# Shaping a minibinder for bis(5'-nucleosyl)-tetraphosphatase

The starting design is a 77-residue minibinder with four strands and a helix, set against the asymmetrical bis(5'-nucleosyl)-tetraphosphatase of Clupeocephala.

Target: MALRACGFIVFRRLAQSSPLPDNIEYLLLQTSYGKHHWTPPKGHVDPGEDDLTTALRETQEEAGLREEHLQVVDGFLQELCYEVRGRPKTVLYWLAELRDPKMAVTLSKEHQDYRWAKLEEACSLAQHKDLQDTLRAAQQHLDTEQGKH

Starting binder: RRRRRRFLRRRRYRGRWYNLYFEWEELGDDKVLFRVIAEDEETGDEFVFEEEWEYDSDITFDDFKSLGLEEFSEAVQ

The two are predicted to dock like this:
């Protein structure tokens, strides 16, 4: 009876003066309770709902970003596994680009703030090693795509 | 300083519709009370999963929602 959640590492590209590469920033949401953890949008998979649909639904519910605002990046899917109260939990993260980098984020009551952060800051905010590794994998994936091998 | 409630979504379990909610309430002394609630849409009957957590826990908001939603799913079958 494993727990399952799905979400998106959402990023945006901010143009820089040529010939500099675009700046990549990741979306993190800060919980409104407890230690105010920072995570990407994600949530529990309901019976009968597939993983990608769950990730899209949760991203809309938590950040106000709909499927039409996002471009899912091919070839990226990260799986995190840990325990919650002795039950195994799996979290799947897809990678998606925000099409309009100026698009507003709309939070639910579960979050009190959000931030677009470059990799170093995003990892500092995330704190948890598994999530930090996931963010680094996302950046590595995007760097590889830039090389187009 | 009150109980906060968020409607999550409406879902069908074994032929019946439920309204799913998440609640949290800060209790002081670095504790929070979490609830996942499933309300039978027709009868108003509620399934409630609740726990107290300490703020210094590594358990996230989403982890508790997963626990409560899965407990409800298992309880209806």
């Amino acid at each position: 009876m494993a727990l399952r959640a799905c979400g998106f590492i959402v990023f945006r590209r901010l143009a820089q003066s040529s010939p500099l590469p675009d700046n990549i920033e990741y979306l993190l949401l800060q919980t409104s309770y407890g230690k105010h953890h920072w995570t990407p949008p994600k949530g529990h998979v309901d019976p009968g709902e597939d993983d990608l649909t769950t990730a899209l639904r949760e991203t809309q519910e938590e950040a106000g970003l709909r499927e039409e605002h996002l471009q899912v990046v091919d070839g990226f899917l990260q799986e995190l596994c840990y325990e919650v109260r002795g039950r195994p939990k799996t979290v799947l993260y897809w990678l998606a680009e925000l099409r309009d980098p100026k698009m507003a984020v709309t939070l639910s009551k579960e979050h009190q703030d959000y931030r677009w952060a470059k990799l170093e800051e995003a990892c500092s905010l995330a704190q948890h090693k598994d999530l930090q590794d996931t963010l680094r994998a996302a950046q590595q994936h995007l760097d590889t795509e830039q090389g187009k091998h | 300083r009150r109980r906060r409630r968020r409607f999550l979504r409406r879902r069908r379990y074994r032929g019946r519709w439920y309204n799913l909610y998440f609640e949290w309430e800060e209790l002081g002394d670095d504790k929070v009370l979490f609830r996942v609630i499933a309300e039978d849409e027709e009868t108003g009957d509620e399934f409630v999963f609740e726990e107290e957590w300490e703020y210094d826990s590594d358990i996230t908001f989403d982890d508790f929602k997963s626990l409560g939603l899965e407990e409800f799913s298992e309880a209806v079958q």

On the binder's first strand, R6, R9 and R11 meet target carboxylates, including D46, E49, E61 and E110. Its helix runs past the target's Y33, K42, H44 and K89.

All structures and binding changes here are predictions, not measurements. Mutations always refer to the binder, and each variant is built on and compared with the baseline, the best design so far.

## Variant 1

R9, on the first strand, forms salt bridges with target D46, E58 and E61. What does R9->K do?

Result: Predicted binding is essentially unchanged, and the baseline stays. Lysine keeps only the E58 bridge, so the full network appears dispensable here.

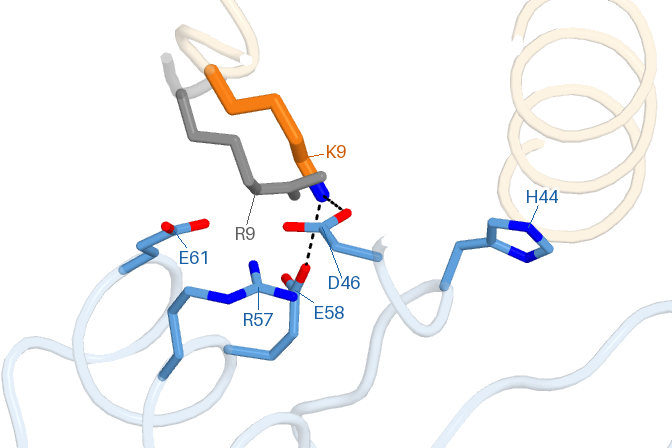
R9->K near target D46, E58 and E61, with the old side chain gray, the new one orange and target residues blue. Dashes in these pictures mark polar contacts in a single prediction; a bond that most other predictions lack is treated as absent in the text.

## Variant 2

Loop residue T60 only grazes target H37 and K42. How does T60->D fare?

Result: A predicted gain, and D60 enters the baseline. It hydrogen-bonds to target H37 and bridges to K42 and K89. A carboxylate probably suits this lysine pair better than a neutral hydroxyl.

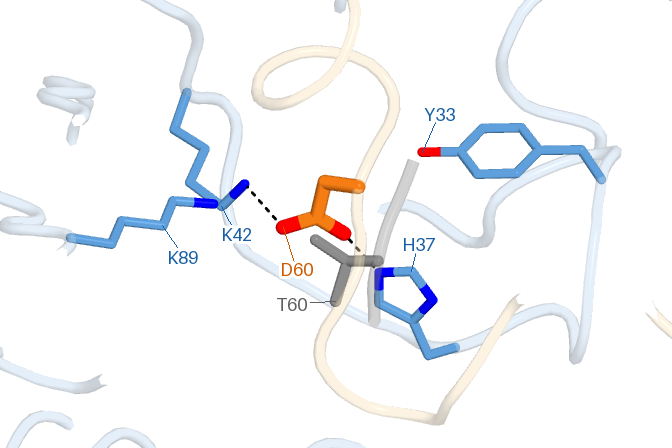
T60->D with target H37, K42 and K89.

## Variant 3

R11 pairs with target D46 and E49, while strand residue Y13 and helix residue S73 rest against target P47. What follows from R11->E + Y13->V + S73->A?

Result: Computed binding goes down sharply. E11 merely brushes target P47, and the other two lose contact. Reversing a charge beside an acidic loop is a plausible cause, though the lost packing may contribute.

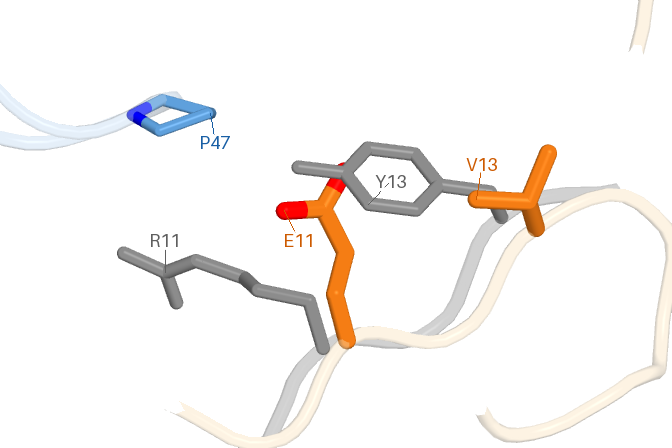
R11->E and Y13->V near target P47, with the old binder overlaid on the new pose.

## Variant 4

Loop residue Y55 lies against target Y33 and G34. In the helix, F61 contacts target Y33 and E110, and D62 bridges to target K42 and K89. What about Y55->K + F61->H + D62->W?

Result: The variant scores far below the baseline. K55 hydrogen-bonds to target K35 through the backbone, H61 to target Y33 and E62, and W62 packs broadly from K42 to H44. These contacts may not repay the loss of D62's salt bridges.

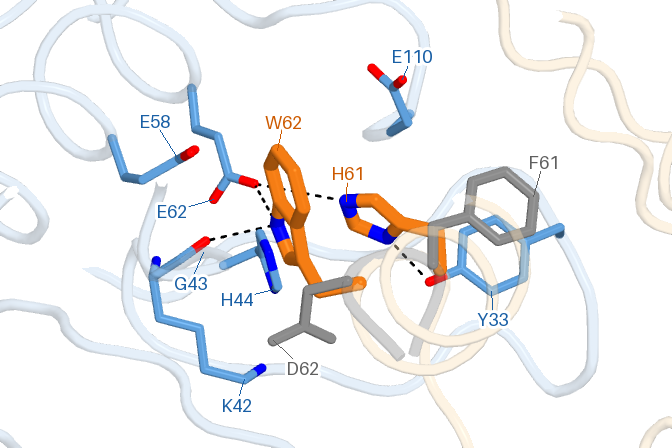
D62->W and F61->H among target Y33, K42, H44, E62 and E110.

## Variant 5

Strand residue E26 touches target Y33. On the helix, S66 meets target H44, and L67 meets target L3 and R87. How does E26->L + S66->E + L67->A compare?

Result: A large predicted loss. E66 gains a bridge to target K89, but L26 loses contact and A67 hardly reaches its neighbors. Thinner packing may outweigh the added charge pair.

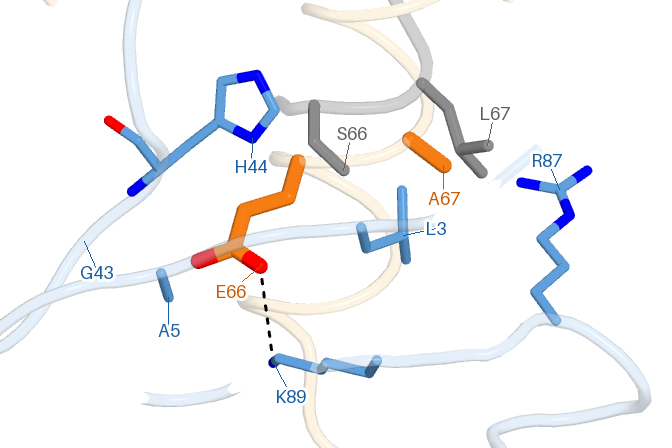
S66->E and L67->A beside target L3, H44, R87 and K89.

## Variant 6

E26 contacts target Y33, strand residue V36 has no stable target partner, and D60 engages target H37, K42 and K89. What does E26->D + V36->L + D60->T do?

Result: Predicted binding is reduced. D26 scarcely reaches target Y33, L36 stays off the interface, and T60 gives up both salt bridges. Undoing variant 2 likely explains at least part of the drop.

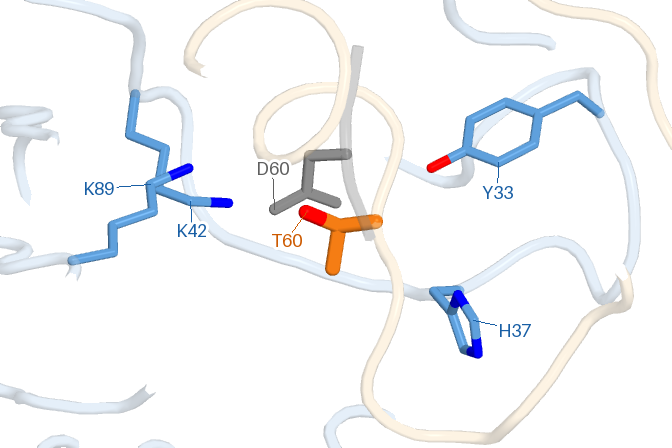
D60->T with target H37, K42 and K89.

## Variant 7

R9 and R11 share target D46 and reach neighboring glutamates, while Y55 contacts target Y33 and G34. What comes of R9->K + R11->L + Y55->K?

Result: It is predicted to bind far worse, and the pose shifts. K9 bridges only to target D46, L11 packs there without a charge, and K55 just skims target G34. Since R9->K alone was tolerated, suspicion falls on the other mutations or the combination.

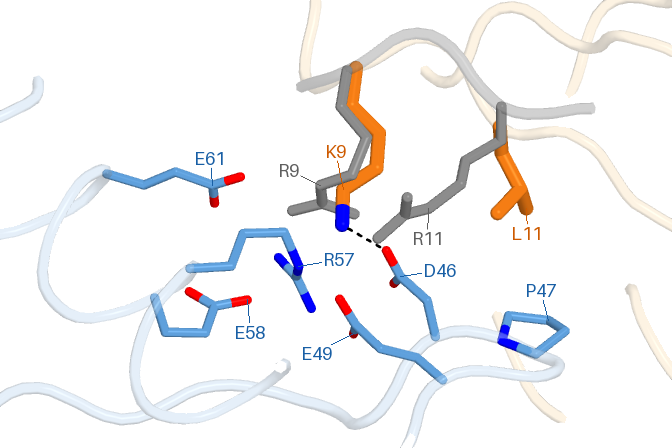
R9->K and R11->L near target D46, P47, E49 and E58.

## Variant 8

Strand residue F22 grazes target E110, E26 touches target Y33, and loop residue D58 hydrogen-bonds to target H128. How does F22->M + E26->A + D58->H fare?

Result: Computed binding falls steeply. M22 and A26 make no lasting contact, and H58 trades the hydrogen bond for packing on target Y82 and H128. Binder R6 also loses interactions, so the damage may extend beyond the mutated sites.

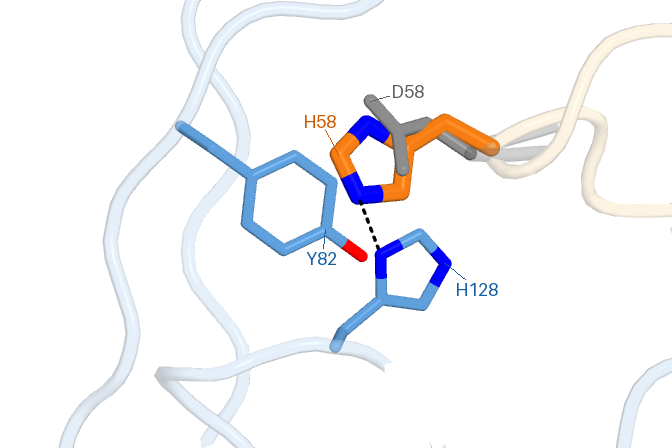
D58->H beside target Y82 and H128.

## Variant 9

Loop residue I59 rests on target V84 and R85, F61 on target Y33 and E110, and S66 on target H44. What is the effect of I59->P + F61->S + S66->G?

Result: Predicted binding is improved, and all three mutations are carried forward. S61 adds side-chain hydrogen bonds to target Y33 and E110, while P59 and G66 touch the target only lightly. A small hydroxyl may suit this polar spot, and proline may stiffen the loop, but neither effect is isolated.

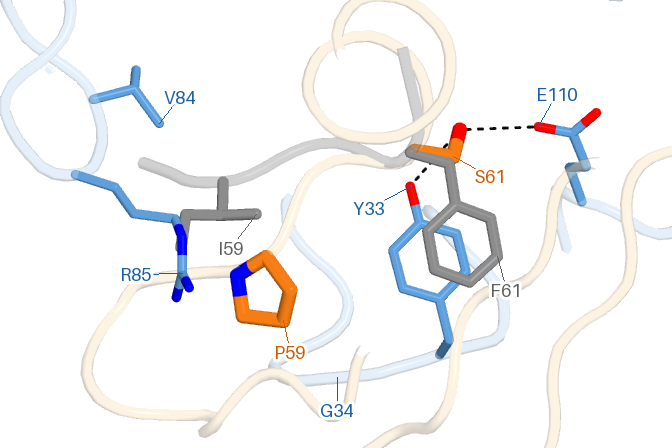
F61->S and I59->P with target Y33, G34, V84, R85 and E110.

## Variant 10

On the first strand, R5 brushes target K109, and R6 bridges to target E61 and E110. G66 sits lightly by target L3 and H44. What about R5->Y + R6->Q + G66->S?

Result: A predicted loss. Y5 finds no partner, and Q6 retains only packing on target E110. S66 hydrogen-bonds to target H44, but that probably cannot offset removing a positive charge between glutamates.

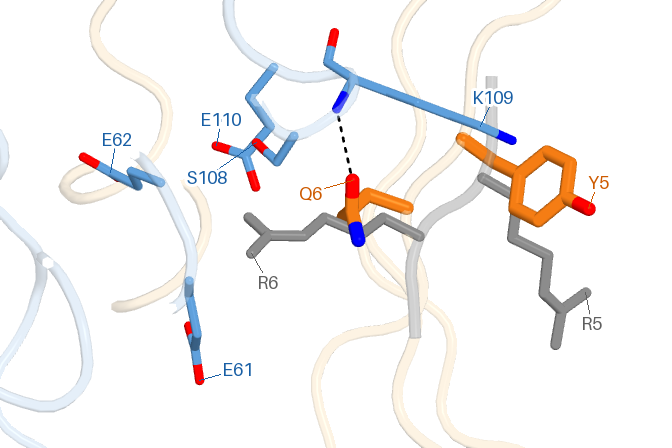
R6->Q and R5->Y near target E61, K109 and E110.

## Variant 11

P59 skims target Y33, G34 and H37, D60 pairs with target K42 and K89, and G66 grazes target L3 and H44. How does P59->V + D60->S + G66->A compare?

Result: It scores well below the baseline, a large drop. V59 packs on target R85 and A66 on target H44, but S60 forms no salt bridges. This fits the preference for aspartate seen in variant 2, although the other mutations may share the blame.

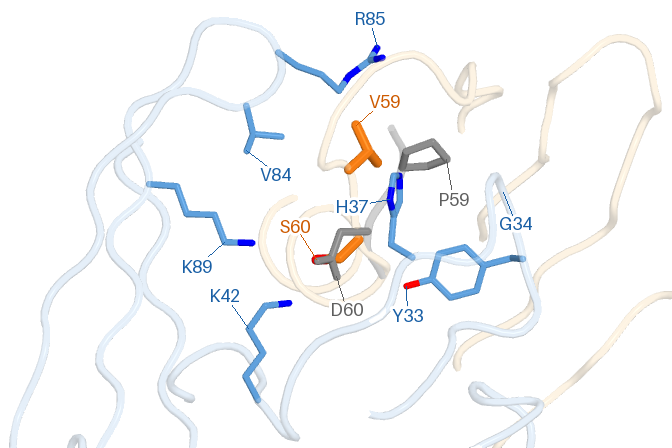
D60->S and P59->V with target H37, K42, R85 and K89.

## Variant 12

Loop residue S57 barely reaches target R85, while D60 and D62 both bridge to target K42 and K89. What does S57->I + D60->E + D62->F do?

Result: A large predicted loss, with no reliable pose from which to read new contacts. Lengthening one acid and making the other aromatic might disrupt the fit to the lysines.

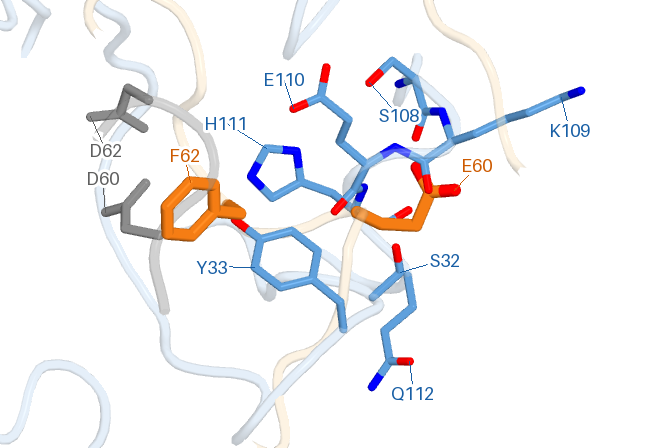
D62->F and D60->E overlaid on the earlier design's pose, with target Y33, K109 and E110.

## Variant 13

Y55 packs against target G34 and K35, P59 lies close to the same loop, and S61 hydrogen-bonds to target Y33 and E110. What follows from Y55->G + P59->E + S61->F?

Result: Computed binding goes down. E59 gains a bridge to target R85, but G55 loses contact and F61 replaces hydrogen bonds with packing. Those losses likely outweigh the new bridge.

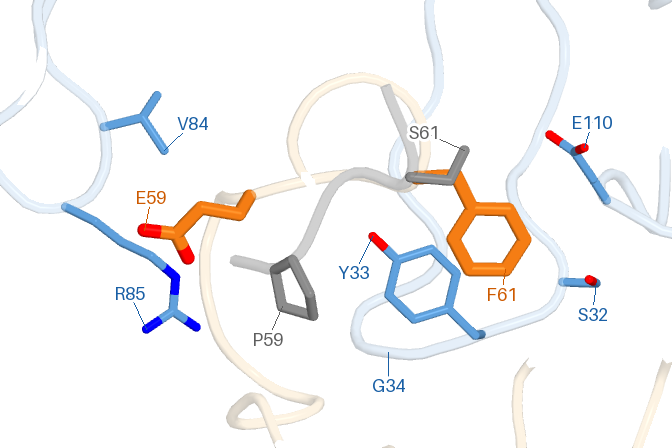
P59->E and S61->F among target Y33, V84, R85 and E110.

## Variant 14

Strand residue F7 has no regular target contact, S57 grazes target R85, and L67 lies against target L3 and R87. How does F7->Y + S57->E + L67->I fare?

Result: It is predicted to bind better and becomes the baseline. E57 forms a salt bridge with target R85, Y7 remains off the interface, and I67 keeps the R87 contact. The new charge pair is a likely contributor, though it is not tested alone.

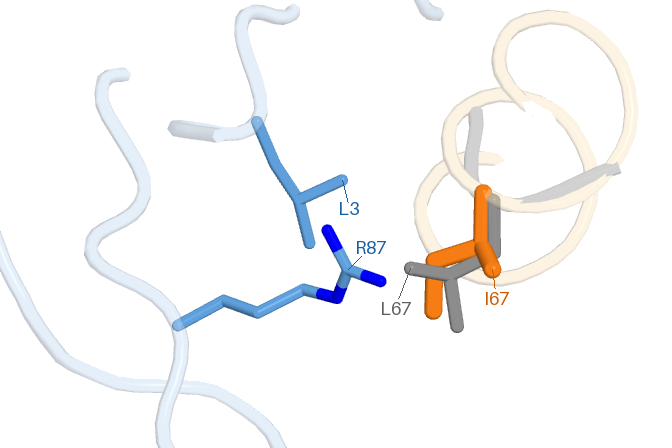
L67->I beside target L3 and R87.

## Variant 15

E26 now hydrogen-bonds to the backbone of target G34, D62 pairs with target K42, and S73 has no consistent partner. What comes of E26->T + D62->Y + S73->L?

Result: Predicted binding is greatly reduced, and the pose is too uncertain to interpret. Another aromatic at binder position 62 accompanies a large loss, suggesting that the site prefers a small acid.

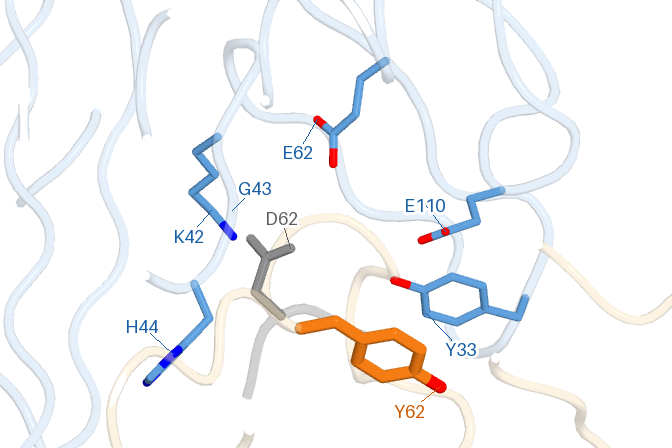
D62->Y overlaid on the earlier design's pose, with target K42, G43 and H44.

## Variant 16

Strand residue R4 brushes target K109, E26 bonds to target G34, and S61 to target Y33 and E110. What does R4->K + E26->P + S61->E do?

Result: The variant scores far below the baseline. K4 and P26 lack stable contacts. E61 keeps its bonds to target Y33 but sits near target E62 and E110, where repulsion is likely. Proline may also distort the binder's second strand.

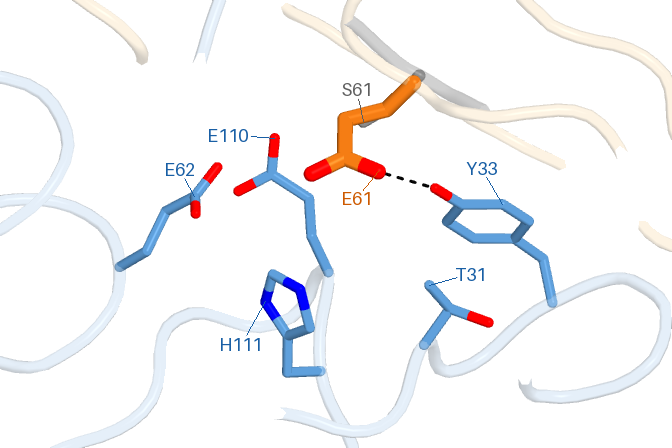
S61->E near target Y33, E62 and E110.

## What this target wants

Variant 14 is the best overall, with a confidently modelled interface and far better predicted binding than the start. It carries F7->Y + S57->E + I59->P + T60->D + F61->S + S66->G + L67->I.

Final binder: RRRRRRYLRRRRYRGRWYNLYFEWEELGDDKVLFRVIAEDEETGDEFVFEEEWEYDEDPDSDDFKGIGLEEFSEAVQ

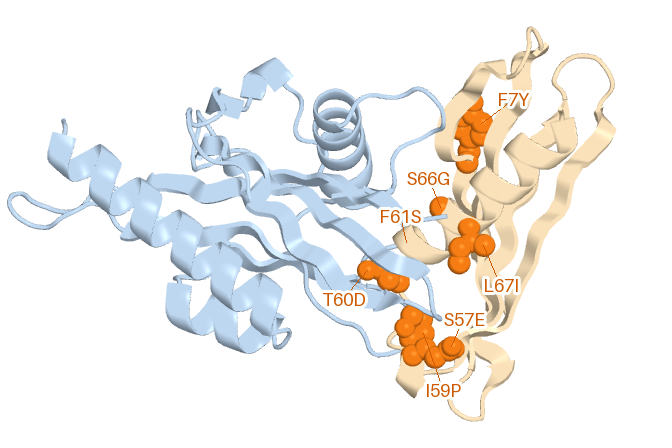
The final complex, with the target pale blue, the binder pale orange and mutated side chains as orange spheres.

The predictions favor matching the target's charged patches. Binder R6, R9 and R11 supply positive charge to its acidic surface, and lysine is tolerated at position 9 when changed alone. Binder D60, D62 and D63 serve the target's K42 and K89, and E57 meets target R85. Aspartate at 60 is the only gain shown by a single mutation.

With less certainty, they favor a small hydroxyl at binder position 61, proline at 59 and glycine at 66. They also support keeping binder Y55 and E26 against the target's Y33 to K35 loop, and a branched hydrophobe at 67 against target R87.

The changes to avoid, judging from combined mutations, are aromatics at binder position 62, an acid at 61, and loss of charge at 6, 11 or 60.